The target is a glycosyl transferase family 2 protein from Microbacteriaceae.

Target sequence: MRLHAYVLAGDPAWIAQSIGSYYGIVDRIVVSYDAGGGSWGGAPLSVDESLARMRAADPDGKMVFAPGDHSDASRPVMTVETEHRQAALDAASEGADWVVQLDTDEIVPSTEVLLAQLRETERRAAGALAFPMRNFHARTPSGAFLEHCGRFWTTQSGYPGPVVVRAGTRLTLARQAADTPVHRVDVSPRNTDPAHPFGTPVHAVIPPSDAIVHMSWVRTEAQMAEKRVVSGYAPERDWDRDLRRWRRRAAHPLGTALVAPFARNPFGRFRITRLPEFAEVEP

Starting binder sequence: MTKKEEILAGMDQIDDELEAVIRKHHKDNGIDDNIPNLTDEQEMKDFEVAKKFVKRAAKDPEKRPYLDAYLFAQGLQLDKDNNLIEADQ

Predicted starting complex, target first:
Amino acid sequence: MRLHAYVLAGDPAWIAQSIGSYYGIVDRIVVSYDAGGGSWGGAPLSVDESLARMRAADPDGKMVFAPGDHSDASRPVMTVETEHRQAALDAASEGADWVVQLDTDEIVPSTEVLLAQLRETERRAAGALAFPMRNFHARTPSGAFLEHCGRFWTTQSGYPGPVVVRAGTRLTLARQAADTPVHRVDVSPRNTDPAHPFGTPVHAVIPPSDAIVHMSWVRTEAQMAEKRVVSGYAPERDWDRDLRRWRRRAAHPLGTALVAPFARNPFGRFRITRLPEFAEVEP
Amino acid sequence: MTKKEEILAGMDQIDDELEAVIRKHHKDNGIDDNIPNLTDEQEMKDFEVAKKFVKRAAKDPEKRPYLDAYLFAQGLQLDKDNNLIEADQ
């Protein structure tokens, strides 16, 4: 089983931790980026810091740097993103059986568990591994984290797309491969992701501690300003309101955990979680 | 009912009671509960209301074990003066 990966350069925050968490199980990493310094939607986006961090994370020379044309203000951002990811996936597919597709703020706590579930994917004749991600919103002043959670503060998973796909897989929307059979892993026998129907299949269960750590909003203020540029959903979000809310939540984590929103939004519940391995790690 | 089921039911009752005091606060102040985006000031007021509920429930021996479990599930606990703090983990 030969594994490659692709990554998109643009968000430097967690590159060292993300790449480092799975570096040992892949033989090649395609680092894809827009050569003209543009975001998918055509805004200026410097990749210099991201590329510097990528090079520093590559002691064994596994990275292949792939500049391309991945910026187009005239088309929907999600279309440009999907084409960018497809080009990176196609490049990473060369000489591989499987391709890891993780964003630079997604961290694998156990490559042993990930590989065990990839072997189950192969045994079940599925073409993609859908693996749960825990979503972290902010660091608290004590060094703990605000984590999105389910009712009764259970672990809530996210699935932005399969984390490993067969070489040559066709992506249909961002990282999603809607026409590809999946092996879907969760932290419970029943689907924990509110974005998917309640009856969505769960083919295997892992401990929550082995789910991917997604540091989606865990950044400095300056890094959050840059994240708004790189997001595939950037044009549709009220970023000024969301950044004010993020600042308030980070400053008031006890209140945020206790009362964050009683409106019927399933993504509005938080718990405070300690991750000792990240307590002193700066993004 | 198992002990785990009893604890979960008690936590659910705490959650329901806390929601009721927050929704009463919203009703008393003309806040529309069906709109998911409260202002910053409104959210901070919800924290004050919830803190008062927690202090009252902390003094009720029948509720206290379920309140403790409810808070601990969120990563919270009470100090010796019944003030909210982050849980020791």
């Amino acid at each position: 089983m030969r594994l490659h990966a692709y990554v998109l350069a643009g968000d430097p925050a967690w590159i060292a931790q993300s790449i480092g968490s799975y570096y040992g199980i892949v033989d090649r990493i395609v680092v894809s980026y827009d050569a003209g310094g543009g975001s998918w939607g055509g805004a200026p986006l410097s990749v210099d810091e991201s590329l510097a961090r990528m090079r520093a994370a590559d002691p064994d020379g596994k990275m292949v740097f792939a500049p391309g044309d991945h910026s187009d203000a005239s088309r929907p951002v999600m279309t440009v993103e999907t084409e960018h990811r497809q080009a990176a996936l196609d490049a990473a597919s060369e000489g591989a059986d499987w391709v890891v597709q993780l964003d630079t703020d997604e961290i694998v706590p156990s490559t042993e568990v990930l590989l065990a579930q990839l072997r189950e994917t192969e045994r079940r004749a599925a073409g993609a591994l859908a693996f749960p991600m825990r979503n972290f919103h902010a660091r608290t002043p004590s060094g703990a984290f605000l984590e999105h959670c389910g009712r009764f503060w259970t672990t809530q998973s996210g699935y932005p797309g399969p984390v490993v796909v067969r070489a040559g897989t066709r992506l249909t929307l961002a990282r999603q491969a809607a026409d590809t059979p999946v092996h879907r892993v969760d932290v419970s026998p029943r689907n924990t992701d509110p974005a998917h129907p309640f009856g969505t299949p769960v083919h295997a269960v892992i401990p929550p501690s082995d789910a991917i750590v997604h540091m989606s909003w865990v950044r400095t203020e300056a890094q959050m300003a840059e994240k708004r540029v790189v997001s595939g959903y950037a044009p549709e979000r009220d970023w000024d309101r969301d950044l004010r809310r993020w600042r308030r939540r980070a400053a008031h984590p006890l209140g945020t955990a206790l009362v964050a929103p009683f409106a019927r939004n399933p993504f509005g519940r938080f718990r405070i979680t300690r991750l000792p391995e990240f307590a002193e790690v700066e993004p | 009912m198992t002990k785990k089921e009893e604890i979960l039911a008690g936590m659910d009752q705490i959650d329901d009671e806390l929601e009721a005091v927050i929704r009463k606060h919203h009703k008393d102040n003309g806040i529309d509960d069906n709109i998911p985006n409260l202002t910053d000031e409104q959210e901070m007021k919800d924290f004050e209301v919830a803190k008062k509920f927690v202090k009252r429930a902390a003094k009720d021996p029948e509720k206290r074990p379920y309140l403790d479990a409810y808070l601990f599930a969120q990563g919270l606990q009470l100090d010796k003066d019944n003030n909210l703090i982050e849980a020791d983990q």

All structures and outcomes described here are computed predictions, and none has been verified by measurement.

## Y70->E/L76->V

The binder's Y70, in helix 3, rests on target W153, and its L76, in strand 1, meets target L254, A257 and L258. Is binding to the target diminished in the Y70->E/L76->V variant?

Result: Yes, predicted binding is greatly diminished, and the starting design remains the running best. No reliable pose emerges. Adding a charge and shortening a side chain may both spoil hydrophobic packing.

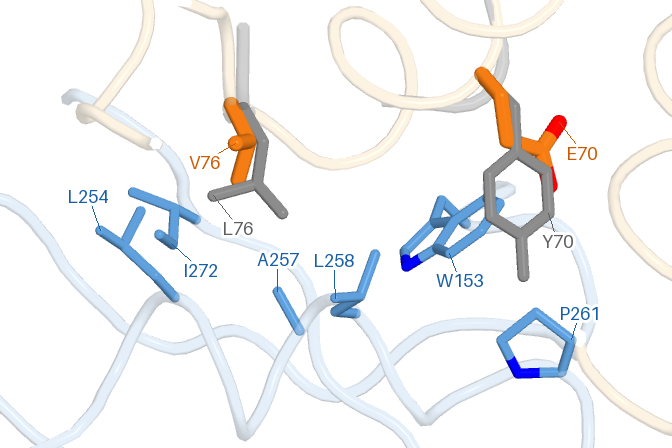
Y70->E/L76->V near target W153, L254, A257 and L258, with old side chains gray, new ones orange and target residues blue. In every panel, a dashed line is a polar contact in that particular model; the discussion ignores those that don't recur across predictions.

## R23->V/F47->L

In binder helix 1, R23 hydrogen-bonds to the backbone of target F262, while F47 in helix 2 lies against target G255 and V259. Does R23->V/F47->L make this binder stickier to the target?

Result: No, it is predicted to be less sticky, and its placement is uncertain. Valine cannot make that side-chain hydrogen bond and leucine covers less surface, so either could be responsible.

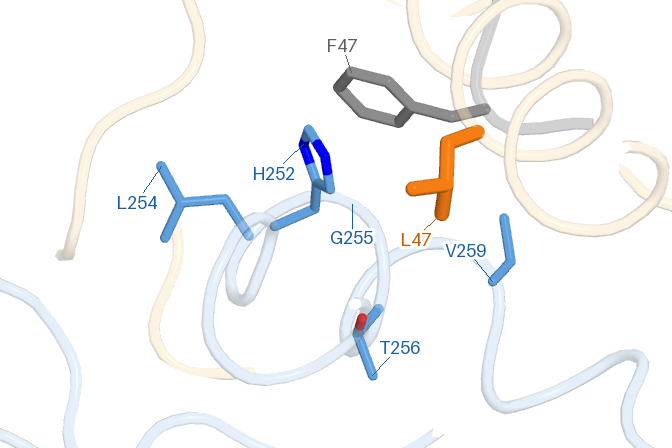
F47->L beside target L254, G255 and V259.

## E43->K/E86->D

Binder E43 forms a salt bridge with target R248. Binder E86, in strand 2, pairs with the target's R274, hydrogen-bonds to T140 and S142, and touches I272. How would E43->K/E86->D change the interaction with the target?

Result: It would be expected to weaken it sharply. The complex has no dependable structure, but lysine may repel R248, and aspartate may fall short of glutamate's partners.

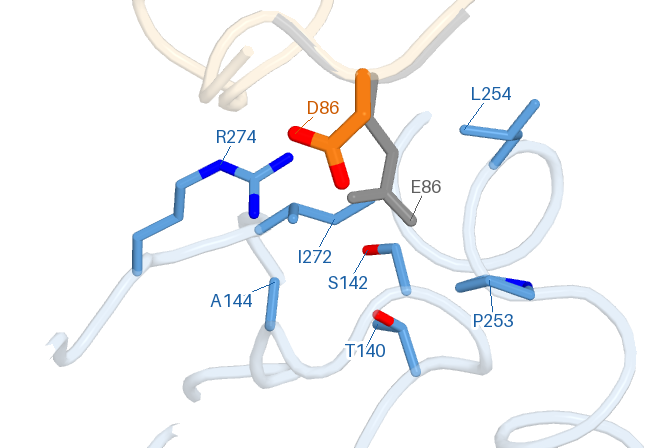
E86->D, laid onto the earlier design's pose, near target T140, S142, I272 and R274.

## A73->R/L76->Y

Binder A73, in helix 3, touches target W153, and binder L76 nestles among target L254, A257 and L258. Does A73->R/L76->Y leave the target bound more firmly than the running best does?

Result: No, far less firmly in the prediction, with no clear binding arrangement. Tyrosine may crowd a space suited to leucine, though the arginine could also contribute.

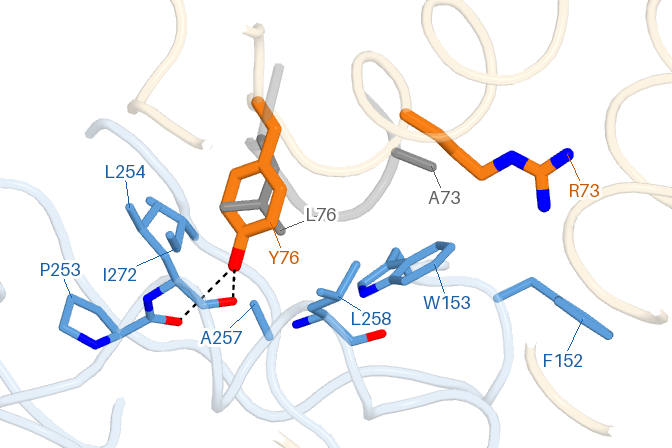
A73->R/L76->Y near target W153, L254, A257 and L258.

## D15->E/A73->F

D15 in binder helix 1 makes a salt bridge with target R151, and binder A73 contacts target W153. Is binding diminished in the D15->E/A73->F variant?

Result: No, predicted binding is about the same, and neither mutation is kept. E15 preserves the salt bridge and reaches target F262, while F73 still meets W153. Position 73 apparently has room for bulk.

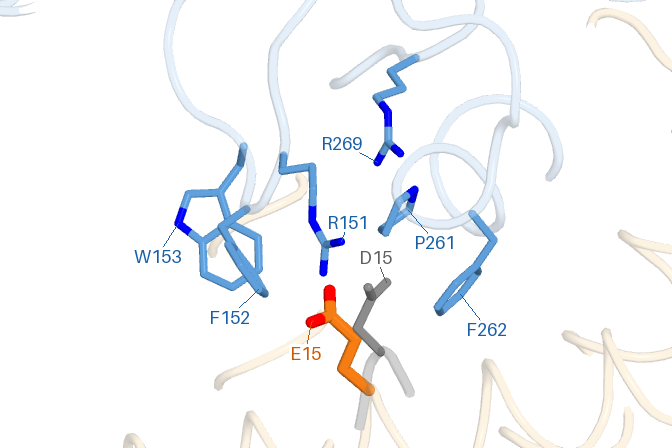
D15->E beside target R151 and F262.

## Q74->Y/E86->N

Q74 in binder helix 3 touches target W153, hydrogen-bonds to the backbone of target L258, and pairs backbone to backbone with target I272. Binder E86 engages target T140, S142, I272 and R274. Does Q74->Y/E86->N make the binder stickier?

Result: No, it is modelled as much less sticky and finds no convincing pose. Tyrosine may not fit glutamine's site, and asparagine lacks the charge that complements R274.

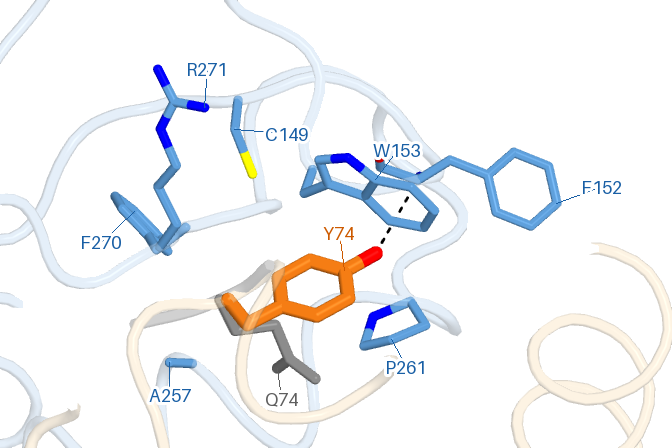
Q74->Y among target W153, A257 and F270.

## N34->D/L76->Y

N34, in a binder loop, only grazes target R264, whereas binder L76 sits against target L254, A257 and L258. How would N34->D/L76->Y change the interaction?

Result: It would weaken it greatly, by prediction, leaving the pose unresolved. Both variants carrying Y76 fare badly, which suggests that the ring fits poorly, although neither tests it alone.

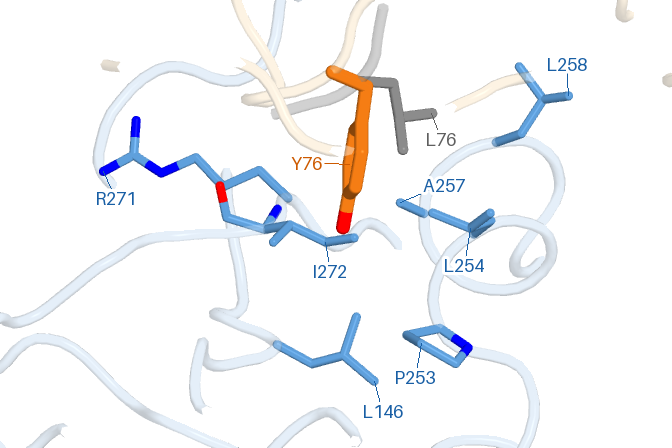
L76->Y, superimposed on the earlier design's pose, near target L254, A257 and L258.

## E43->F

E43, in binder helix 2, contributes a salt bridge to target R248. Would you expect E43->F to leave the target bound more firmly than the running best does?

Result: Yes, far more firmly by prediction, and this becomes the running best. F43 lies against target R248, H252, G255, T256 and V259. Binder F47 gains target L254, while binder V54 loses target L258. Burying a ring against this helical surface seems worth more than a salt bridge, which must compete with water.

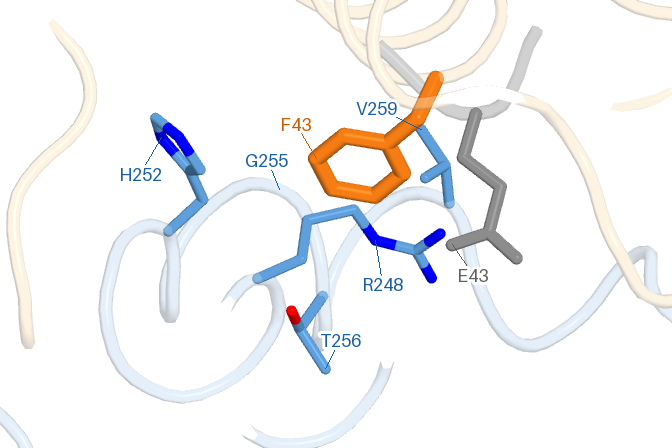
E43->F with target R248, H252, G255, T256 and V259.

## Q74->D

In the running best, binder Q74 contacts target W153 and L258 and shares a backbone hydrogen bond with target I272. Is binding diminished in the Q74->D variant?

Result: Yes, computed binding is severely diminished, with no trustworthy pose. This single mutation shows that position 74 matters. Aspartate is shorter, and its charge is probably costly to bury beside nonpolar residues.

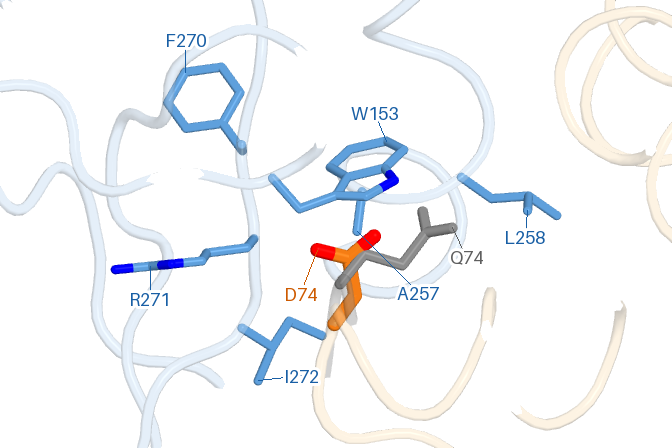
Q74->D, placed on the earlier design's pose, near target W153, L258 and I272.

## Y70->V/Q74->W

Binder Y70 and Q74 both lean on target W153, with Q74 also meeting target L258 and I272. Does Y70->V/Q74->W make the binder stickier?

Result: No, it is predicted to be far less sticky. V70 scarcely reaches W153, and W74 loses it while keeping L258 and the I272 backbone bond. Poorer coverage of W153 from helix 3 may be the cause, despite gains elsewhere, including binder M11 touching that same tryptophan.

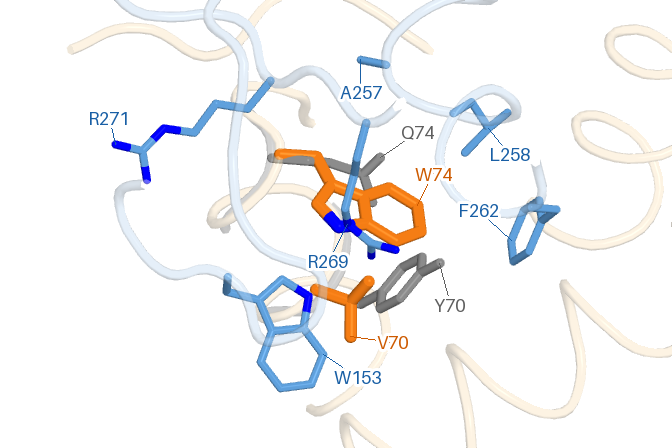
Y70->V/Q74->W around target W153 and L258.

## F43->S/E86->I

Binder F43 spans the target patch from R248 to V259, and binder E86 makes polar contacts with target T140, S142 and R274. How would F43->S/E86->I change the interaction?

Result: It would greatly weaken the modelled interaction. S43 retains only R248, though binder F47 takes over part of the patch. I86 rests on target T140, A144, L254 and I272 without the polar bonds. Both losses plausibly matter.

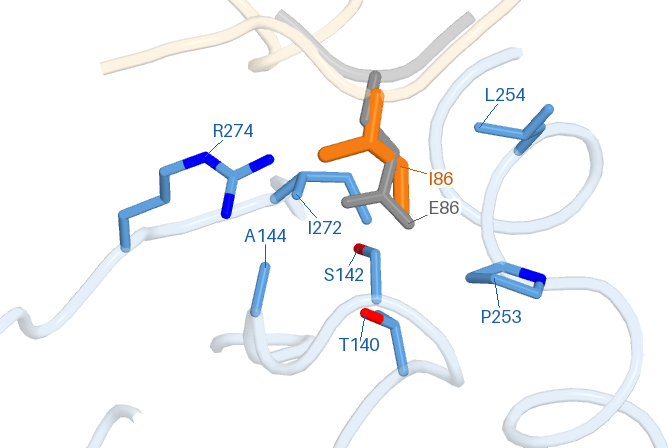
E86->I near target T140, A144, L254 and I272.

## D88->E

D88, in the binder's terminal loop, has no consistent target contact. Do you think D88->E leaves the target bound more firmly than the running best does?

Result: No, about as firmly in the prediction, so the running best stands. E88 finds no lasting partner either, which probably explains the indifference.

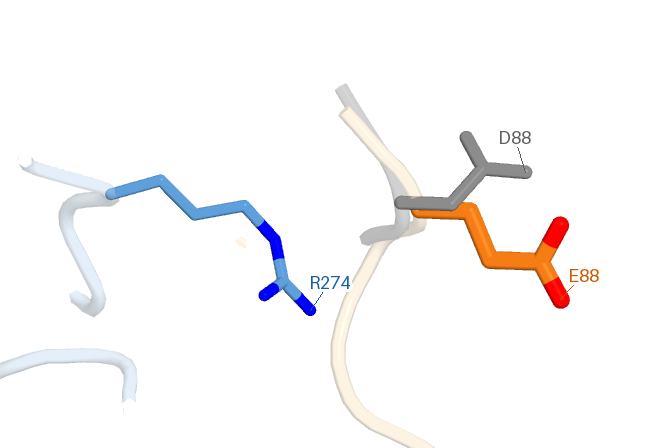
D88->E with target R274.

## D12->Q/K45->Q

D12 in binder helix 1 touches target F152, while K45 in helix 2 has no regular target partner. Is binding diminished in the D12->Q/K45->Q variant?

Result: No; predicted binding is enhanced, and both mutations join the running best. Q12 still touches F152, Q45 remains unengaged, and binder L76 regains target A257. A neutral amide may suit an aromatic neighbour better than a charge, but the contacts do not clearly explain the gain.

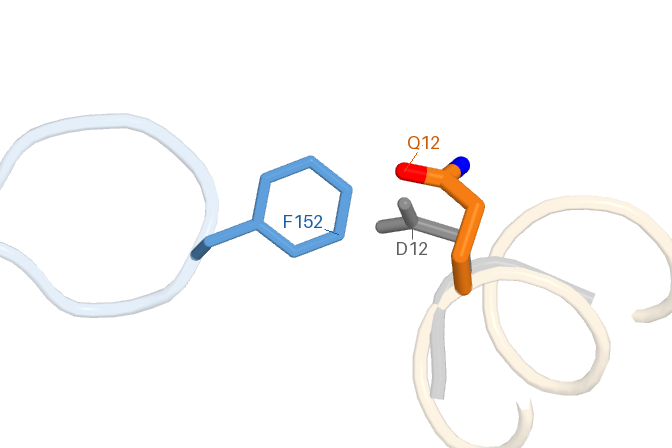
D12->Q beside target F152.

## R23->Y/D40->Q

Binder R23 touches target F262 and bonds to its backbone, close to the like-charged target R264. D40, in binder helix 2, forms a salt bridge with target R248. Does R23->Y/D40->Q make the binder stickier?

Result: No, less sticky, as computed. Y23 keeps the F262 contacts and adds packing and a hydrogen bond with R264. Q40 touches R248 and hydrogen-bonds to target H252. The lost salt bridge may outweigh these additions, though the mutations are not separated.

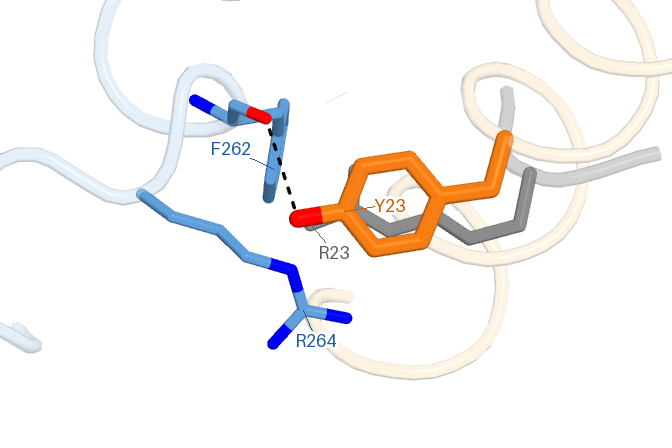
R23->Y beside target F262 and R264.

## A73->I/E86->D

Binder A73 meets target W153, and binder E86 now engages target S142, I272 and R274. How would A73->I/E86->D change the interaction?

Result: It would be expected to weaken it. I73 still contacts W153, but D86 keeps only its hydrogen bond to S142, and binder F47 loses target L258. Since position 73 seemed to tolerate phenylalanine, the shortened acid is the likelier cause.

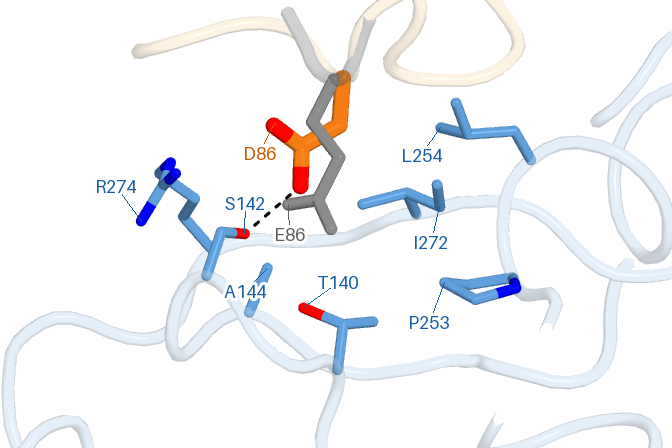
E86->D near target S142, I272 and R274.

## D15->H/Y70->M

Binder D15 pairs with target R151, and binder Y70 rests on target W153. Does D15->H/Y70->M leave the target bound more firmly than the running best does?

Result: Yes, more firmly by prediction, and both mutations are carried forward. H15 trades the salt bridge for packing against target F152, W153 and F262, while M70 keeps W153. Elsewhere, binder D33, I35 and Q74 gain contacts with target R264, V259 and A257, respectively, and binder L18, D40 and F43 shed some packing. Histidine's fit among the aromatic rings may help, but methionine could share the credit.

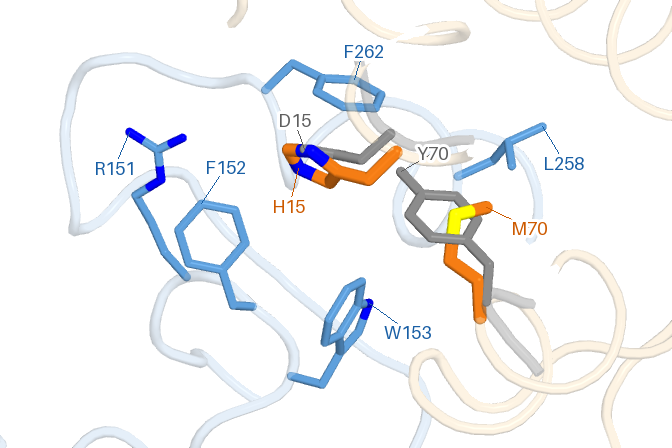
D15->H/Y70->M with target R151, F152, W153 and F262.

## D46->H/A87->V

D46 in binder helix 2 touches target V259, and the binder's loop residue A87 hydrogen-bonds through its backbone to target R274. Is binding diminished in the D46->H/A87->V variant?

Result: Yes, predicted binding is diminished, so neither mutation is kept. Both contacts survive, but binder I35 loses target V259 and A263, and binder E86 loses its bond to the backbone of target S142. The larger side chains may displace their neighbours.

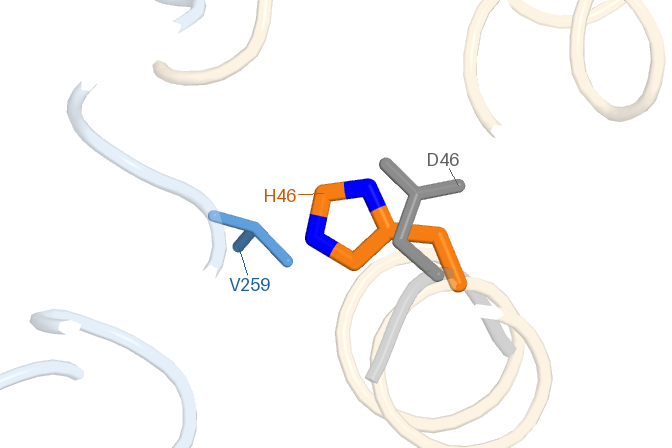
D46->H beside target V259.

## What this target wants

The best design carries D12->Q/D15->H/E43->F/K45->Q/Y70->M and is predicted to bind far better than the start.

Final binder sequence: MTKKEEILAGMQQIHDELEAVIRKHHKDNGIDDNIPNLTDEQFMQDFEVAKKFVKRAAKDPEKRPYLDAMLFAQGLQLDKDNNLIEADQ

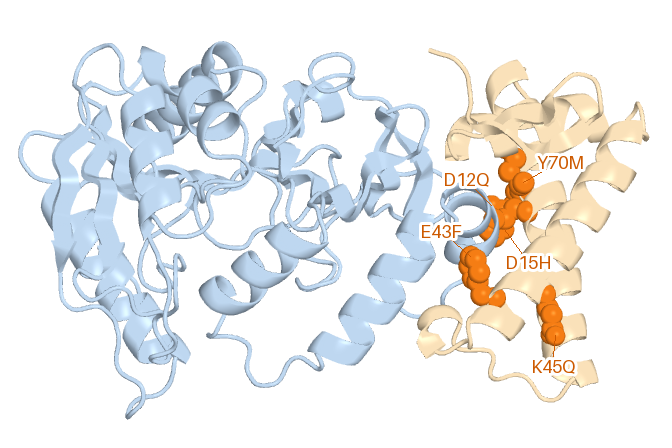
The whole final complex, with the target pale blue, the binder pale orange and side chains that differ from the start as orange spheres.

The predictions favor hydrophobic coverage of the target surface from R248 to V259. An aromatic ring at binder position 43 has the clearest support, accompanied by F47 and L76. Against the target's aromatic F152, W153 and F262, they favor binder Q12, H15 and M70 over the starting acids and tyrosine, although each arrived as part of a pair.

They also favor polar side chains with enough reach: binder Q74 for the target's backbone at A257 and F270, and binder E86 for target T140 and S142. Acids at binder positions 33 and 40 complement target R264 and R248.

The predictions argue against aspartate at position 74. Less certainly, because these mutations came in pairs, they disfavor large rings at 74, tyrosine or valine at 76, serine or lysine at 43, glutamate or valine at 70, and shorter or nonpolar replacements for E86.